A nanobody against a Hyphomicrobiales response regulator

An exposed leucine, neighbor to a phenylalanine on an otherwise acid-rich helix, marked the site. The target was the CheY-like receiver domain of a Hyphomicrobiales response regulator, and the binder was a nanobody. All structures and binding effects described here were predicted, not measured.

Target sequence: MNTMPLNGLHVLVLEDEFLIAMDVEDLCREQGAASVSIVRNFNDLRAFADVRIDAAVLDVMLSGTPTFDFAKELREQNVPFVFATGHADDAQMFSEFSGVEVVGKPFAGPDLIRALEAAIASSRDIRLHSSP

Starting nanobody: QVQLVESGGGLVQAGDSLTLSCAASGRLDSRYIVGWFRQHPGKEREFVASINWRDGRTYYADSVKGRFTISRDDVKNMVYLQMNSLKPEDTAVYYCAALRRASSYSYEPPSYYWGQGTQVTVSS

The two are predicted to dock like this:
Amino acid sequence: MNTMPLNGLHVLVLEDEFLIAMDVEDLCREQGAASVSIVRNFNDLRAFADVRIDAAVLDVMLSGTPTFDFAKELREQNVPFVFATGHADDAQMFSEFSGVEVVGKPFAGPDLIRALEAAIASSRDIRLHSSP
Amino acid sequence: QVQLVESGGGLVQAGDSLTLSCAASGRLDSRYIVGWFRQHPGKEREFVASINWRDGRTYYADSVKGRFTISRDDVKNMVYLQMNSLKPEDTAVYYCAALRRASSYSYEPPSYYWGQGTQVTVSS
């Protein structure tokens, strides 16, 4: 039995443009996500302290605050994530995030889903090689 | 291609109600998310409310929750914003916007469509 790429996963979306966030939500749900949590500013992020997060989609800026520090926290916790941003061609901006998927806005749905799949696959490989 | 035309703006007093309408000239189907944004003088456009055409889900900015209601009429191809308990802070140009969503099965990127805007002025 084939499973959808995001089957059963809890996805976090950091995006302050609500229509774009809803678009990402629908894409993830089409591919099996169990839940999608939309966060439009960091003040709201505490509401998700008890929520399981299996993968994340991050814009570079969230209501005027860069998301890079949060991305580093996700990396430390081995939570897969992708950037979805209008700055995808700016290599300097992502220099600290070698190997992280960056998807340009406007994106085609398959491109975002493929980026998430790649991020998830990479996180699983790290777990297999580094977990006791 | 979708064209959007807003109407219903005007000058009202604080505490009044006002309903904005957005007429779409192209077919709105399950791929669309339609919403309202507003732009205060000298500031960037900010989100107000949206409705997902597929399932009717709605979202609201915190500043308008409980006061504003977004709704739709599928037959007339219309979207409405009912604004109650208006405040001077609600003074802005209100824009109707539509997003034709990306699909996980199509390489066509999402498209955005904007109306020309309608002025709402709330005097104290």

Numbering is sequential along each chain and follows no antibody scheme. At the start, that leucine, target Leu19, lay against binder Phe37 and Leu99, while target Phe18 met binder Phe47. The nanobody's CDR2 faced target Met22, Glu25 and Asp26, and its CDR3 reached along the helix and across to target Ala108 and Pro110.

Round 1 combined N52F, G56D, S103L and Y107R, and the variant outperformed the starting design in silico. In CDR2, Phe52 traded a hydrogen bond to target Asp26 for nonpolar contact with Met22 and Asp26, while position 56 stayed clear of the target. In CDR3, Leu103 only grazed the surface, as the serine had. Arg107 gave up the tyrosine's contacts with target Ala108, Pro110 and Arg114 for a salt bridge to Asp111, though it sat near the like charge of Arg114. No single mutation could be credited, and all four entered the running best.

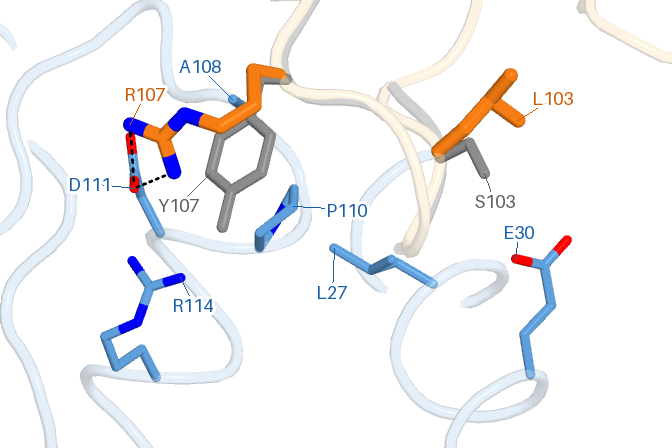
Y107R and S103L near target Leu27, Pro110, Asp111 and Arg114, with old side chains in gray, new ones in orange and target residues in blue. Dashes in these pictures mark polar contacts in a single prediction; the description keeps to bonds found in a majority of the models.

Round 2 tried P109G in CDR3, and predicted binding was weaker. The proline had rested against target Pro106, whereas glycine merely brushed Phe107 and Ala108. Removing the ring probably cost nonpolar contact with this target loop, so proline stayed.

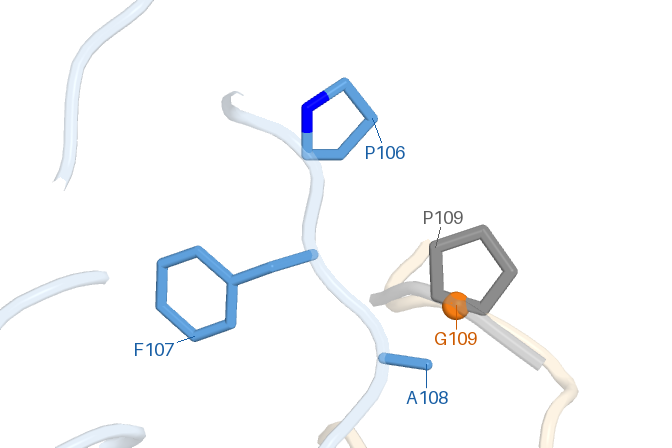
P109G beside target Pro106, Phe107 and Ala108.

Round 3 tried P109L, which the calculation favored. Leucine kept the contact with target Pro106 and extended it to Phe107 and Ala108. Together with the glycine result, this suggested that the loop rewarded greater hydrophobic coverage. Leu109 joined the running best.

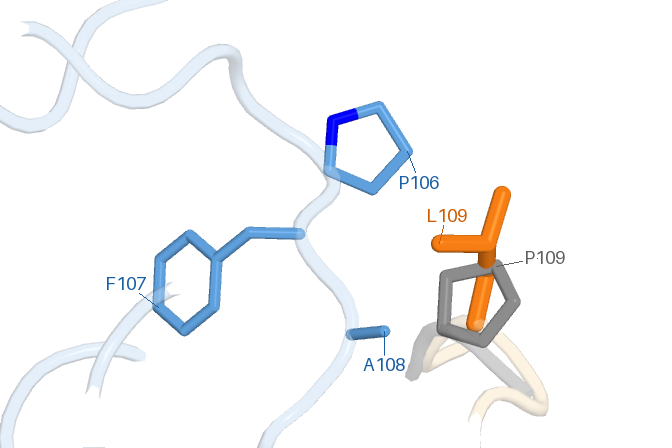
P109L beside target Pro106, Phe107 and Ala108.

In round 4, F52N restored the original CDR2 asparagine, and predicted binding was stronger. The phenylalanine's contacts with target Met22 and Asp26 gave way to a hydrogen bond to Asp26, and binder Arg57 regained its salt bridge to target Glu25. A small hydrogen-bond donor apparently suited the carboxylate better than a ring did, implying that round 1 had gained despite Phe52. Asn52 was kept.

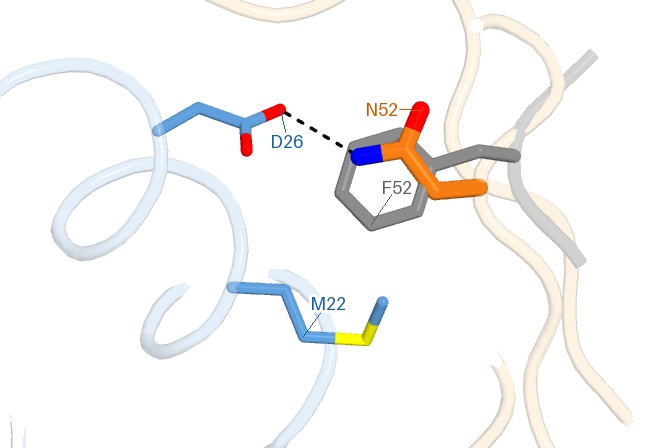
F52N with target Met22 and Asp26.

Round 5 introduced R101Y in CDR3, which was predicted to be severely damaging. Arginine had lain along target Asp23 and Asp26 and formed salt bridges to Asp26 and Glu30, while tyrosine made only glancing contact. Binder Asn52 and Arg54 also lost their bonds to target Asp26, so the rigid ring may have disturbed the surrounding polar network. The mutation was dropped.

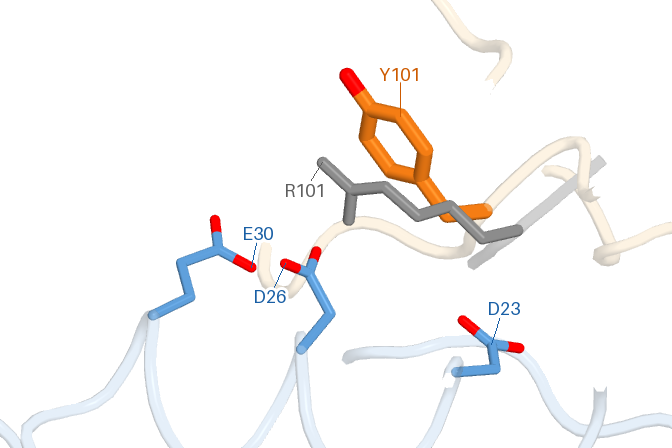
R101Y with target Asp23, Asp26 and Glu30.

Round 6 made E108I in CDR3, and the variant underperformed in silico. Neither side chain had a lasting contact with the target, although binder Ser50 slipped away from target Met22. The contacts offered no clear explanation, and Glu108 remained.

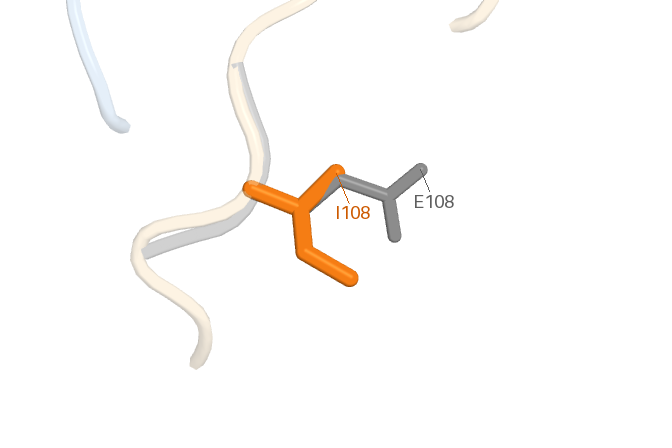
E108I, with no target residue close enough to be drawn.

Round 7 tested R101G, which was predicted to be advantageous. The arginine's salt bridges to target Asp26 and Glu30 disappeared, and glycine scarcely reached Asp23, but binder Arg54 now paired with target Glu30. The tyrosine's poor showing was therefore probably a matter of bulk more than lost charge, with glycine leaving room for a neighbor to serve the acidic patch. Gly101 was carried forward.

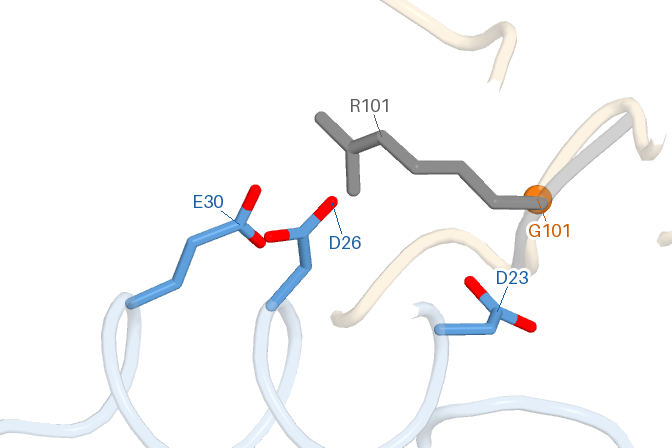
R101G with target Asp23, Asp26 and Glu30.

In round 8, S50H in CDR2 was strongly disfavored by the calculation. Histidine touched target Met22 as serine had, but binder Tyr59 lost its contact with Met22 and its hydrogen bond to Glu25, and binder Ile33 left target Asp23. The larger ring seemed to crowd its neighbors off the helix. Ser50 was retained.

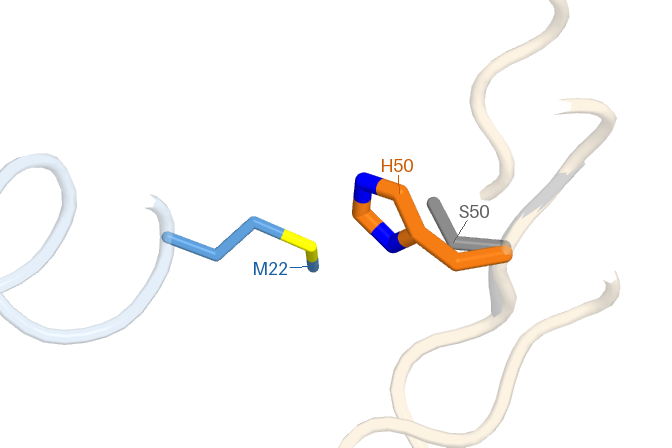
S50H at target Met22, with the old binder laid onto the new pose.

Round 9 made L99G in CDR3, and predicted binding was much weaker. The leucine had been seated against target Leu19 and Asp23, and without it no reliable binding arrangement emerged. Deleting the side chain plausibly left a cavity at the hydrophobic center of the interface, and the mutation was discarded.

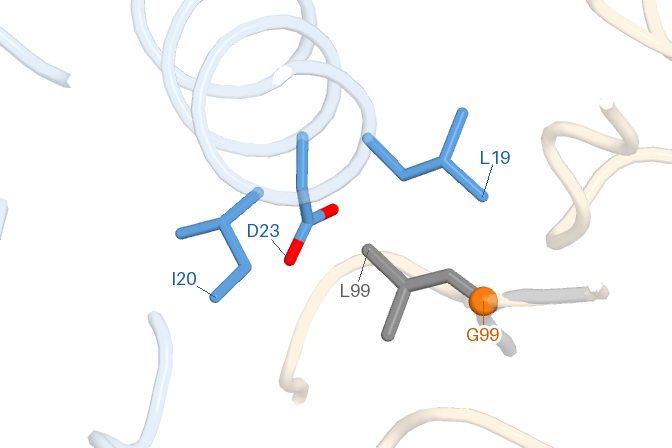
L99G near target Leu19, Ile20 and Asp23, with the variant laid onto the earlier design's pose.

Round 10 tried R107Q, which was predicted to be tolerated, with essentially no change. The salt bridge to target Asp111 was replaced by light contact with Ala108, Pro110, Asp111 and Arg114. That ion pair apparently contributed little, perhaps because target Arg114 lay so close. The running best kept Arg107.

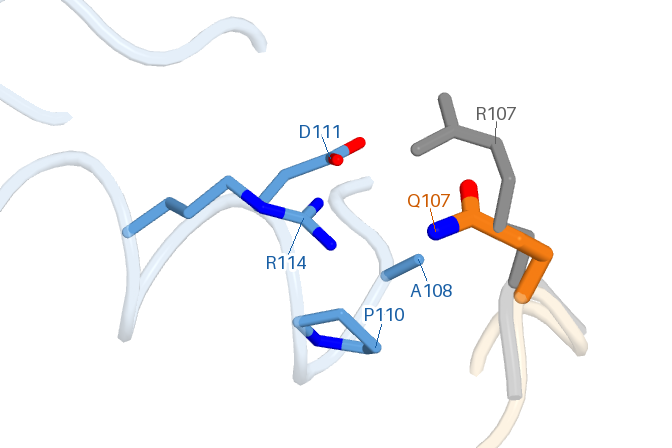
R107Q among target Ala108, Pro110, Asp111 and Arg114.

In round 11, G35L in CDR1 was expected to hurt badly. Glycine had hardly reached target Leu19, and leucine pressed directly against it. However, binder Ile33, Ser50 and Tyr59 lost contact with target Asp23, Met22 and Phe18, respectively. The space above the glycine was probably room that the target helix needed, so Gly35 stayed.

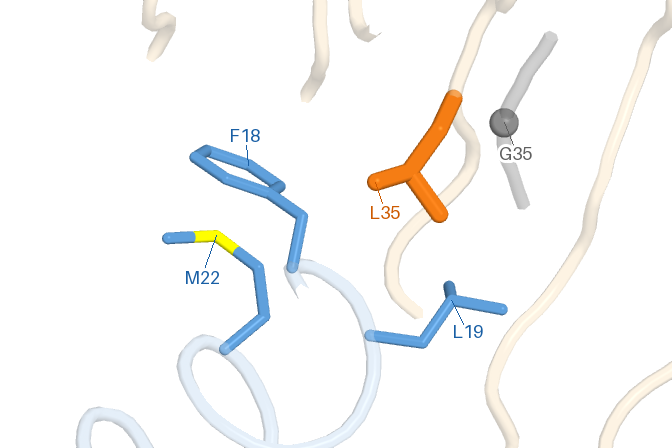
G35L with target Phe18, Leu19 and Met22.

Round 12 tested L99D, and the variant underperformed by a wide margin in silico. Leucine's contacts with target Leu19 and Asp23 could not be compared with new ones, because the complex was too uncertain to interpret. A carboxylate would be poorly suited to lying between a hydrophobic side chain and another acid. It was not adopted.

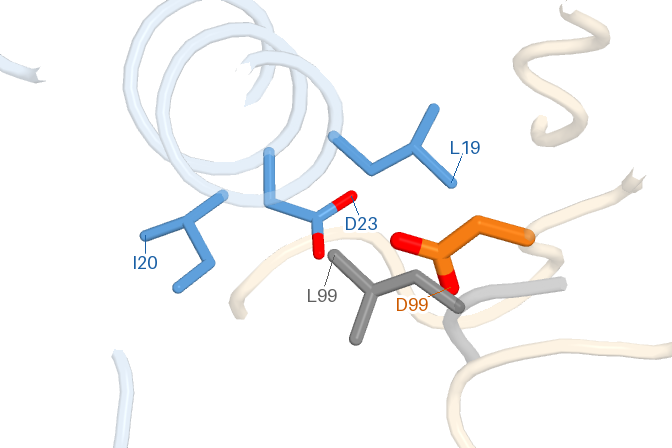
L99D near target Leu19, Ile20 and Asp23.

Round 13 introduced R57P in CDR2, which the calculation disfavored. Arginine had formed salt bridges to target Glu25 and Asp26, despite the nearby Arg29, whereas proline did not engage the target. The lost charge pairing was a likely cause, though proline may also have strained the backbone. Arg57 remained.

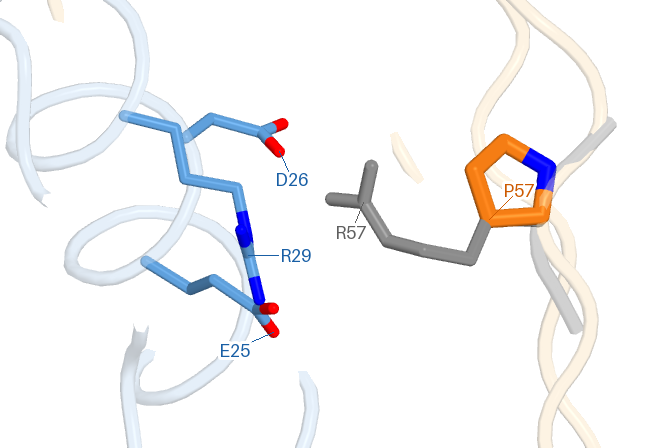
R57P with target Glu25, Asp26 and Arg29.

Round 14 tried L99F, and predicted binding fell sharply. Phenylalanine kept the contacts with target Leu19 and Asp23 and added Ile20, but binder Arg54 lost its salt bridge to target Glu30, and binder Tyr112 no longer lay against target Glu17. With glycine and aspartate also disfavored, this position seemed to need leucine's size and shape as well as its hydrophobicity. Leu99 was kept.

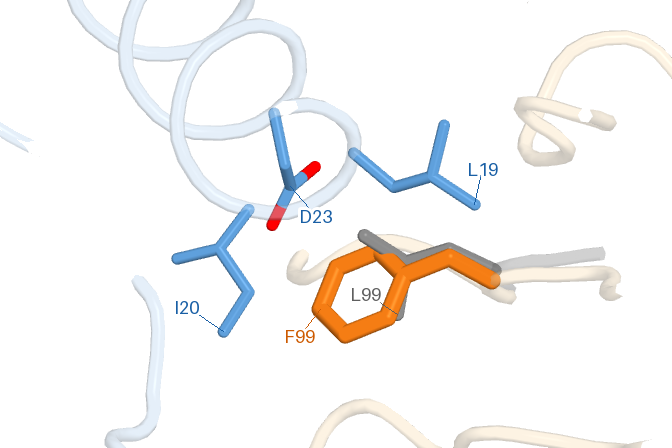
L99F near target Leu19, Ile20 and Asp23.

Round 15 combined S50I, R57K, A97V and G101N, a set predicted to be highly damaging. Beforehand, binder Ser50 had touched target Met22, Arg57 had paired with Glu25 and Asp26, and Ala97 and Gly101 had skimmed Leu19 and Asp23, respectively. The variant gave no trustworthy complex. Enlarging three small residues facing the helix may have caused crowding, but no one mutation could be blamed, and none was retained.

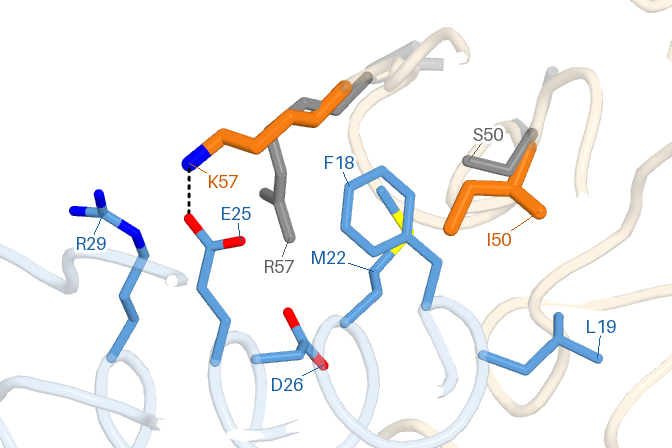
R57K and S50I near target Phe18, Leu19, Met22, Glu25, Asp26 and Arg29.

Round 16 made S106W in CDR3, and it was expected to hurt. Like the serine, tryptophan only grazed target Ala108, Gly109 and Pro110. The large ring found no new partner, but the contacts did not otherwise account for the decline. Ser106 stayed.

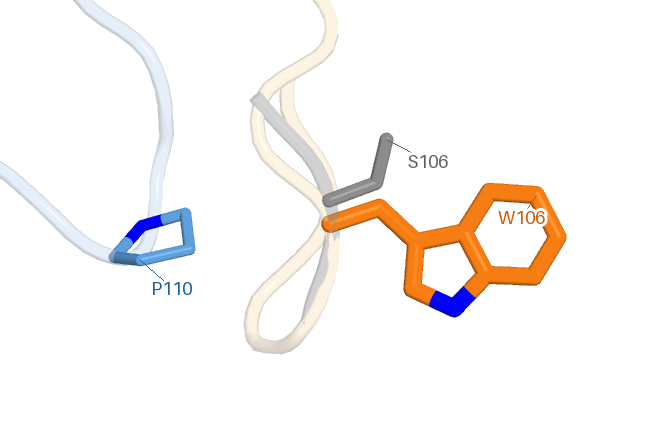
S106W beside target Pro110.

The best design overall was the one from round 7, which carried G56D, R101G, S103L, Y107R and P109L relative to the start. It far outperformed the starting nanobody in silico, and its interface was predicted with confidence.

Final nanobody: QVQLVESGGGLVQAGDSLTLSCAASGRLDSRYIVGWFRQHPGKEREFVASINWRDDRTYYADSVKGRFTISRDDVKNMVYLQMNSLKPEDTAVYYCAALRGALSYSRELPSYYWGQGTQVTVSS

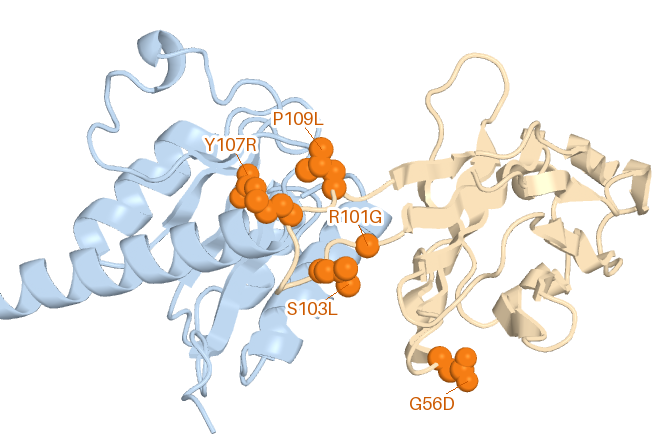
The whole final complex, with the target in pale blue, the binder in pale orange and the side chains that differ from the start as orange spheres.

The predictions favored a close fit around target Phe18, Leu19 and Met22, supplied by binder Ile33, Phe37, Phe47, Tyr59 and Leu99, with Tyr112 also covering target Leu19 and Ile20. Position 99 called for leucine over the smaller, acidic and aromatic alternatives. Binder positions 35, 50 and 101 did best when small, as glycine, serine and glycine.

Along the acidic stretch of target Glu25, Asp26 and Glu30, the calculations favored polar and basic partners from CDR2: a hydrogen-bonding Asn52, and Arg54 and Arg57 for salt bridges. The target loop from Pro106 to Ala108 preferred a hydrophobic side chain such as leucine at binder position 109, while position 107 accepted arginine or glutamine about equally. The changes to avoid, by these predictions, were added bulk against the helix, even when it created a contact, removal of the side chains at binder positions 57, 99 and 109, and large hydrophobic residues at 106 and 108, where they found nothing to bury.